Interviewer: The target is a pectinesterase inhibitor domain-containing protein from Cyperoideae: MCAKTTYTRVCVFSLSPYKITITNSTINLARAAVSVSLDAARSASSLVTRLSSNGVLTPSETFAVRDCVPTMGDSVMVLQKSLDTMVTLKESKLAGNWMEMDNIKTWVSAAMTDENTCMSGFTGGEIAAKRLKRKVMDAMQRTSNALALLALIGPGST

The starting minibinder is: MLSDEELLEEAKRVAREYAEERIRKGKPVNSMELADLVKARFKEEIYRDPRGFEVFLAQLSEAIALARRIVRERRA

Predicted starting complex, target first:
């Protein structure tokens, strides 16, 4: 399953603590990937909120951090909605309900776009926001892996 | 029946209208709200061929980015 992701090492490393085997259902693996993505997005969103409130930032960093507050906030919201939807639907029902799976894929894709928007504001010369940039990169990689695994579920996977 | 290029232009039109409405109300872009609007607009086109949903996801990414850019530039 991880061999089908763009960030294969990140996929393997991030999912190994959940003791998920490749022989488990693709839905369980995708749910774990969404959960890992949400954790990363929350970590980045928490840091950007703190930097926005009491960080000492260059003018360039201030502009980038300001854009990341709403974008990372929206990413957390749509990833949370995606995970809640996966948890609420029973596994067999989720696999048979391709419209709900398409909603989940849509929301995870929106999260990826929001994270990309946050990242696009960084110029590469960050000092105080360097850790935030790394956390956003991490969230993007984990969100990309989740989307790739979700793409294996439903009619379009074949 | 709209081509992939025509669907992209329609997704951008939805994004522009959404962004202008957000600006008029003094409200930010909400990516979940916009995603739902774009998906609802092209529901039948998404499922016409095996790759339709993948194309829709690419168009959605363009739409969200465009809406956020319009709101950002209007404030600048």

Designer: All structures and binding outcomes here are computed predictions, not measurements.

Interviewer: In which direction does the binder substitution Ser31→His shift affinity?

Designer: Sharply downward, by prediction. Ser31, in helix 2, hydrogen-bonds to target Asp114 and, through its backbone, to target Asp74. With histidine, the model cannot place the binder reliably, perhaps because the ring does not fit. The starting design remains the parent.

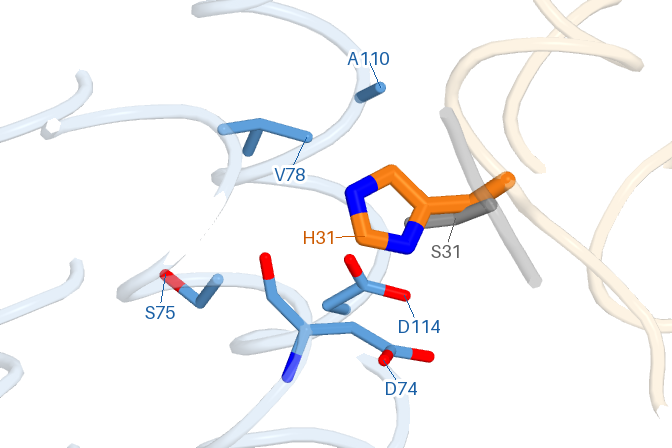
Ser31→His, with the old side chain gray, the new one orange, and target residues including Asp74 and Asp114 blue. Only one of the repeated predictions is pictured each time, with dashes for its possible hydrogen bonds; the text goes by what most predictions agree on, which may be fewer bonds.

Interviewer: Is Leu57→Glu predicted to improve on the parent?

Designer: No, it is a large step backward. Leu57, in helix 3, grazes target Lys105, Thr106 and Ser109. Glutamate instead lies against target Leu147, and binder Ser61 loses its hydrogen bond to target Thr113. A charge may be costly to bury here.

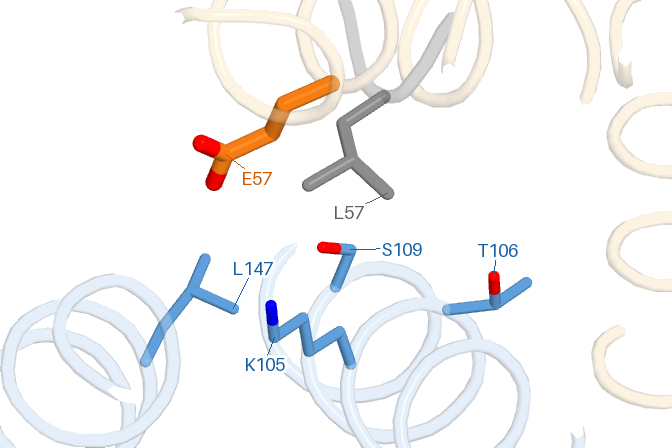
Leu57→Glu, with target Lys105, Thr106, Ser109 and Leu147.

Interviewer: Should Phe53→His count as a gain in binding?

Designer: No, it loses predicted binding. Phe53, in helix 3, rests against target Asp102 and Lys105, while histidine keeps only the lysine contact. The smaller, more polar ring probably covers this patch less well.

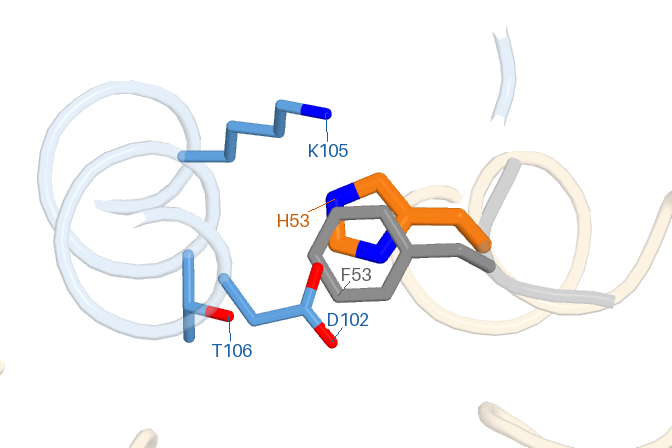
Phe53→His, with target Asp102, Lys105 and Thr106.

Interviewer: Does Phe56→Leu leave binding intact?

Designer: No, it badly impairs modelled binding. Phe56, in helix 3, sits against target Thr106, which leucine hardly reaches. Binder Leu60 takes up that contact, but binder Ser31, Met32 and Ser61 lose contacts with target Asp74, Met77 and Thr113, respectively. The ring may help seat the wider interface.

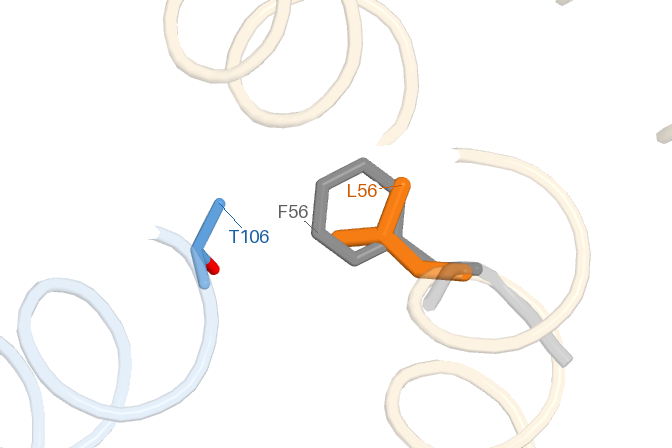
Phe56→Leu, with target Thr106.

Interviewer: Does Leu60→His bring stronger binding than the parent's?

Designer: No, predicted binding weakens. Leu60, in helix 3, only brushes target Thr106. Histidine hydrogen-bonds to that residue's backbone and meets target Ser109. However, binder Lys39 stops packing against target Asp102 and Thr106, and binder Met32 leaves target Met77, losses that may outweigh the new bond.

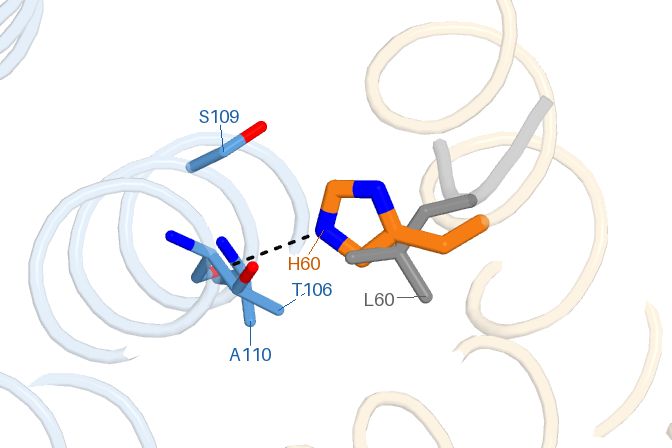
Leu60→His, with target Thr106, Ser109 and Ala110.

Interviewer: Which way does Phe56→Asn move affinity?

Designer: Affinity likely drops steeply. A small polar side chain replaces the ring that covers target Thr106, and no dependable bound arrangement emerges. That again suggests a need for a large nonpolar surface.

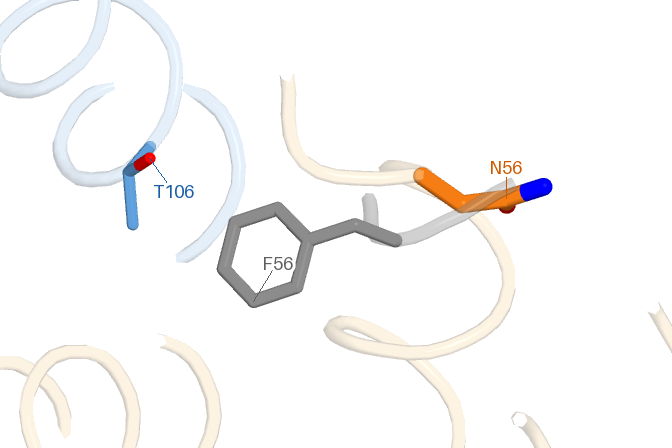
Phe56→Asn, with target Thr106.

Interviewer: Is the Phe53→Tyr design an improvement?

Designer: No, it is a predicted step backward. Tyrosine keeps the contacts with target Asp102 and Lys105 and adds hydrogen bonds to the backbone of target Asp102 and Thr106, so the contacts do not explain the decline. As with histidine, added polarity may be unwelcome.

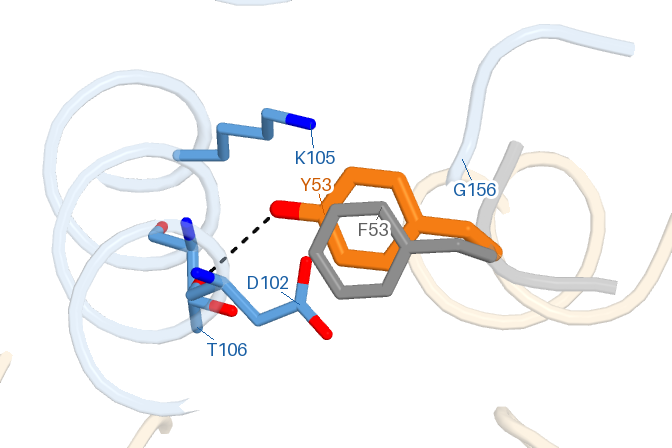
Phe53→Tyr, with target Asp102, Lys105, Thr106 and Gly156.

Interviewer: Is Ala65→Lys a gain-of-binding substitution?

Designer: Yes, it gains predicted binding, and this design becomes the parent. Both side chains at this helix 3 position only skim target Thr113 and Thr117, so the contacts offer no clear reason. A positive charge might complement this acidic face of the target.

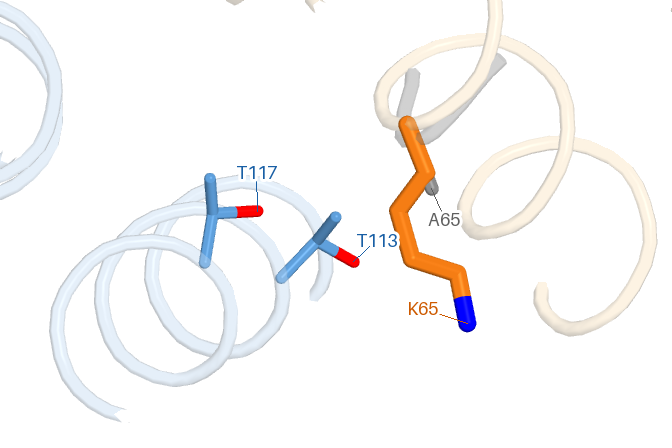
Ala65→Lys, with target Thr113 and Thr117.

Interviewer: Does binding survive Arg68→Trp?

Designer: Yes, and it is predicted to improve. Arg68, in helix 3, touches target Thr71 and forms salt bridges with target Asp74 and Asp114. Tryptophan spreads across target Pro70, Thr71, Asp74 and Thr117 while hydrogen-bonding to Asp114. Its broad ring and hydrogen-bond donor plausibly repay the lost salt bridges. Elsewhere, binder Ser31, Leu57 and Arg72 gain contacts, while binder Met32 and Lys39 shed some. The parent now carries Lys65 and Trp68.

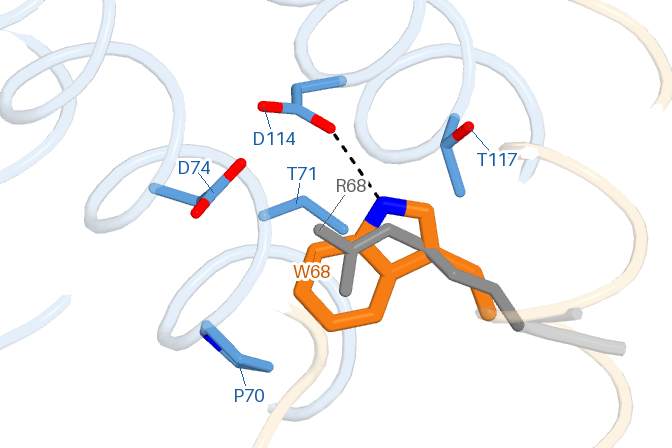
Arg68→Trp, with target Pro70, Thr71, Asp74, Asp114 and Thr117.

Interviewer: Does Ser61→Ala strengthen binding over this parent?

Designer: No, computed binding roughly matches it, so serine stays. Alanine gives up the hydrogen bond from helix 3 to target Thr113, while binder Met32 and Tyr47 pick up target Val78 and Trp98. That bond appears dispensable.

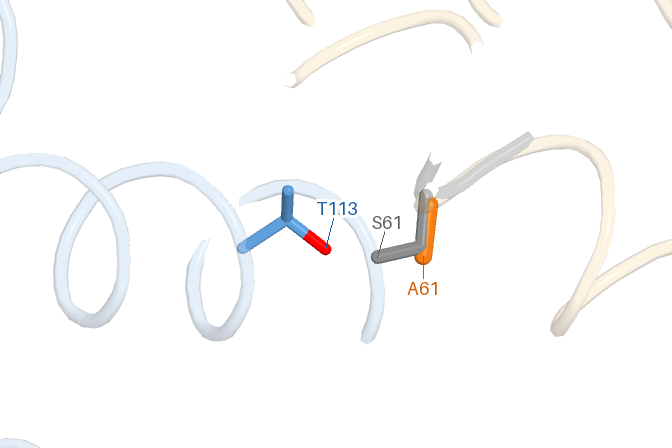
Ser61→Ala, with target Thr113.

Interviewer: Where does Ser31→Leu send affinity?

Designer: Far downward, in the prediction. Leucine trades serine's hydrogen bonds with target Asp74 and Asp114 for packing against both, along with target Val78 and Ala110. Its nonpolar bulk probably crowds the site and shields the carboxylates from water.

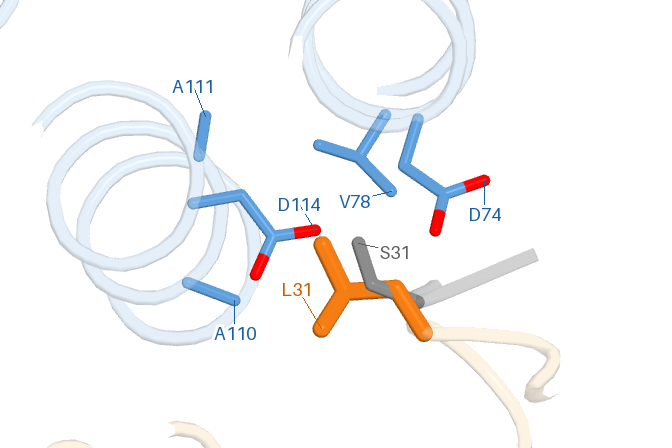
Ser31→Leu, with target Asp74, Val78, Ala110 and Asp114.

Interviewer: Is Asp36→Ile expected to beat the parent?

Designer: No, they are roughly equal, and the parent stands. Asp36, in helix 2, hydrogen-bonds to target Trp107, whereas isoleucine makes no lasting target contact. Binder Ser31 also loses its bond to target Asp114, though new packing by binder Met32 and Tyr47 may compensate.

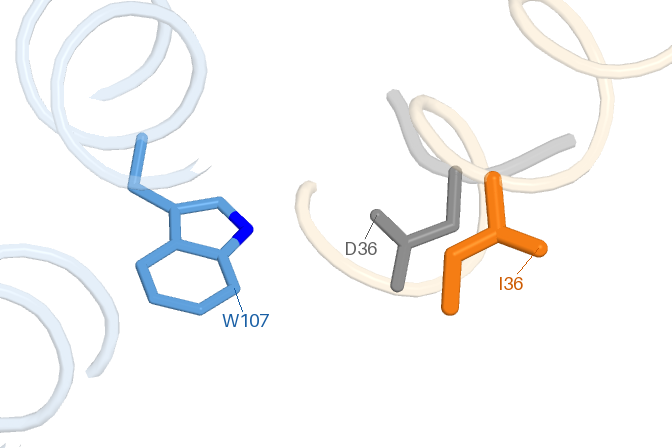
Asp36→Ile, with target Trp107.

Interviewer: Should Ala35→Ile be considered a gain?

Designer: No, its predicted effect is neutral, so it is not kept. The larger side chain in helix 2 turns a glancing contact with target Thr106 into a snug one, and binder Met32 gains target Met77 and Val78. Extra contact alone is apparently not enough.

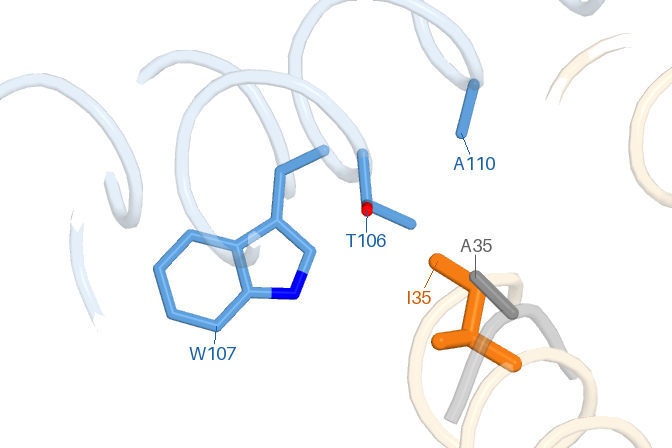
Ala35→Ile, with target Thr106, Trp107 and Ala110.

Interviewer: Does Ser31→Tyr preserve binding?

Designer: No, modelled binding suffers severely. Tyrosine leans on target Asp74 without any of serine's hydrogen bonds, and binder Leu57 loses target Thr106. Like histidine and leucine, it seems too large to let the helix approach closely.

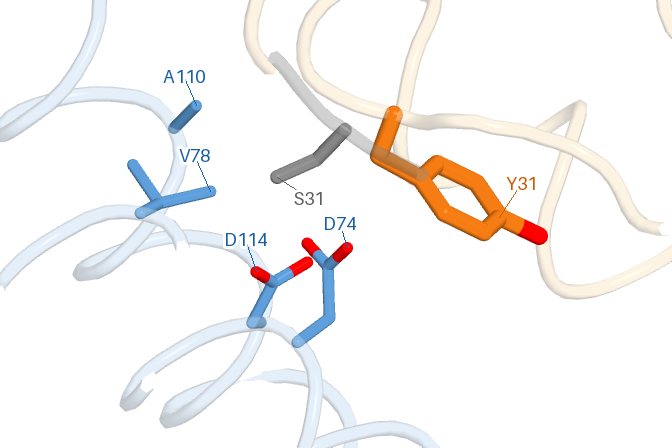
Ser31→Tyr, with target Asp74, Val78, Ala110 and Asp114.

Interviewer: Does Ile64→Val give tighter binding?

Designer: No, predicted binding is about level, and isoleucine stays. Ile64, in helix 3, spans target Ala110 and Thr113, while the shorter valine reaches only Thr113. A modest trim seems tolerable.

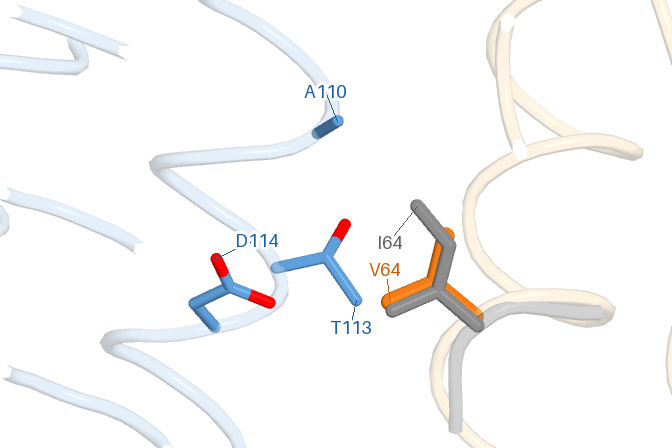
Ile64→Val, with target Ala110, Thr113 and Asp114.

Interviewer: How does affinity shift with Phe56→Ala?

Designer: It likely drops. Alanine cannot hold the contact with target Thr106, and binder Tyr47 loses its hydrogen bond to target Asp102. Binder Lys39 gains a salt bridge to that aspartate and packing against the threonine. This may cushion the fall relative to leucine and asparagine, although those designs have a different parent.

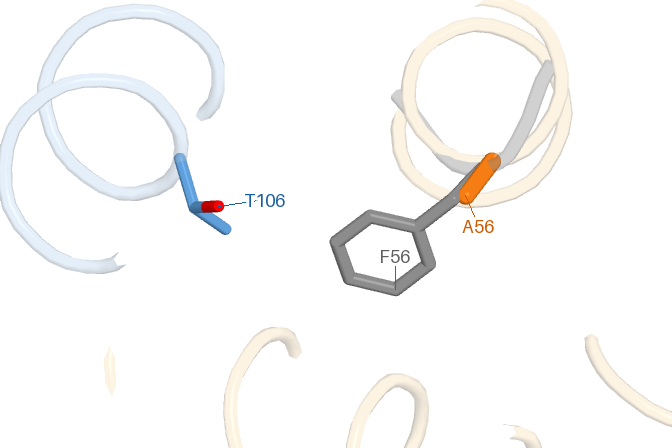
Phe56→Ala, with target Thr106.

Interviewer: Is Ser31→Ala a predicted improvement?

Designer: No, it is roughly equal, and serine is retained. Alanine loses the side-chain hydrogen bonds to target Asp74 and Asp114 but keeps the backbone bond to Asp74. Set beside the bulky replacements, this suggests that small size and the backbone bond matter more than the hydroxyl.

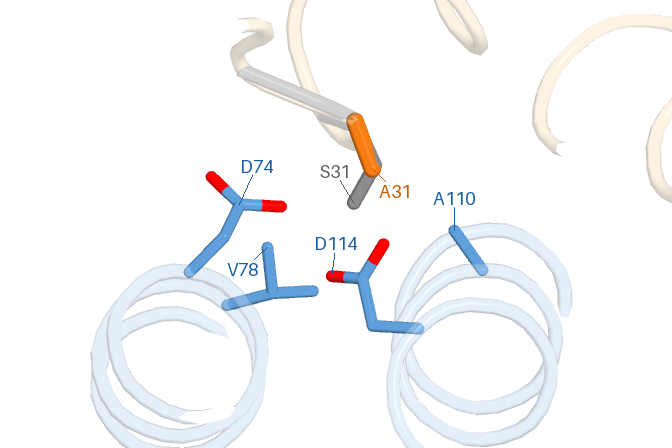
Ser31→Ala, with target Asp74, Val78, Ala110 and Asp114.

Interviewer: Does Lys65→Thr gain binding?

Designer: No, the computed effect is neutral, so lysine stays. In the current parent it rests against target Thr113, while threonine only grazes target Thr113 and Thr117. Since an uncharged residue does about as well, charge is a doubtful explanation for lysine's earlier benefit.

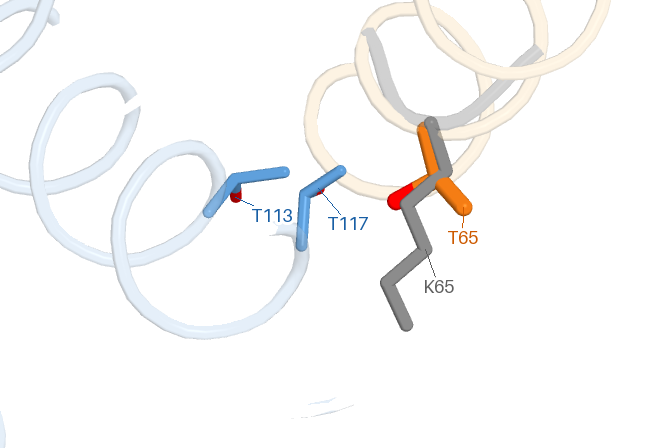
Lys65→Thr, with target Thr113 and Thr117.

Interviewer: Does Ser61→Thr produce stronger binding?

Designer: No, predicted binding about matches the parent, which is kept. Both residues offer a hydroxyl and hydrogen-bond to target Thr113, and the added methyl seems to matter little.

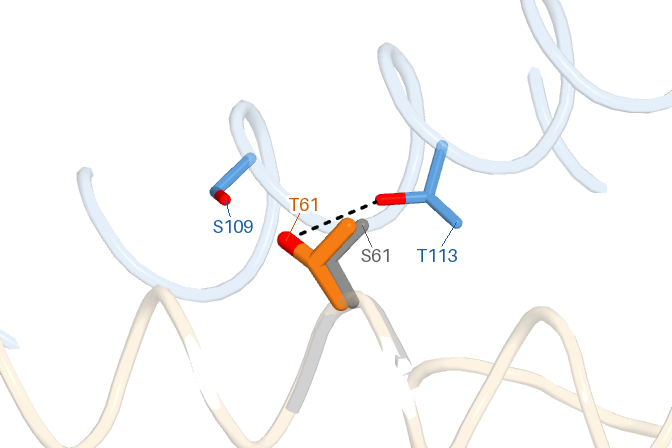
Ser61→Thr, with target Ser109 and Thr113.

Interviewer: Which design is best overall?

Designer: The one carrying Ala65→Lys + Arg68→Trp. It is predicted to bind far better than the starting design, with a confidently modelled interface. Its sequence is: MLSDEELLEEAKRVAREYAEERIRKGKPVNSMELADLVKARFKEEIYRDPRGFEVFLAQLSEAIKLAWRIVRERRA

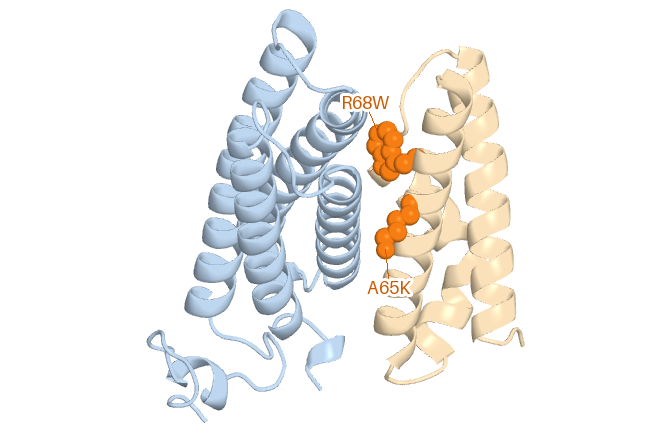
The final complex, with the target pale blue, the binder pale orange, and the Ala65→Lys + Arg68→Trp side chains as orange spheres.

Interviewer: What does this target want from a binder?

Designer: The predictions favor aromatic residues along binder helix 3: Phe53 against target Asp102 and Lys105, Phe56 against target Thr106, and Trp68 across target Pro70, Thr71, Asp74 and Thr117, with a hydrogen bond to Asp114. In helix 2, they favor serine or alanine at position 31, with its backbone bonded to target Asp74. At binder position 65, lysine is preferred to alanine, and threonine does about as well as lysine.

Binder Met32, Lys39, Tyr47 and Arg72 add supporting contacts, though no design tests them directly, and binder positions 35, 36, 61 and 64 tolerate the changes tried. The predictions argue against bulk at binder position 31, more polar rings at 53, loss of the ring at 56, glutamate at 57 and histidine at 60, even where such a change adds hydrogen bonds.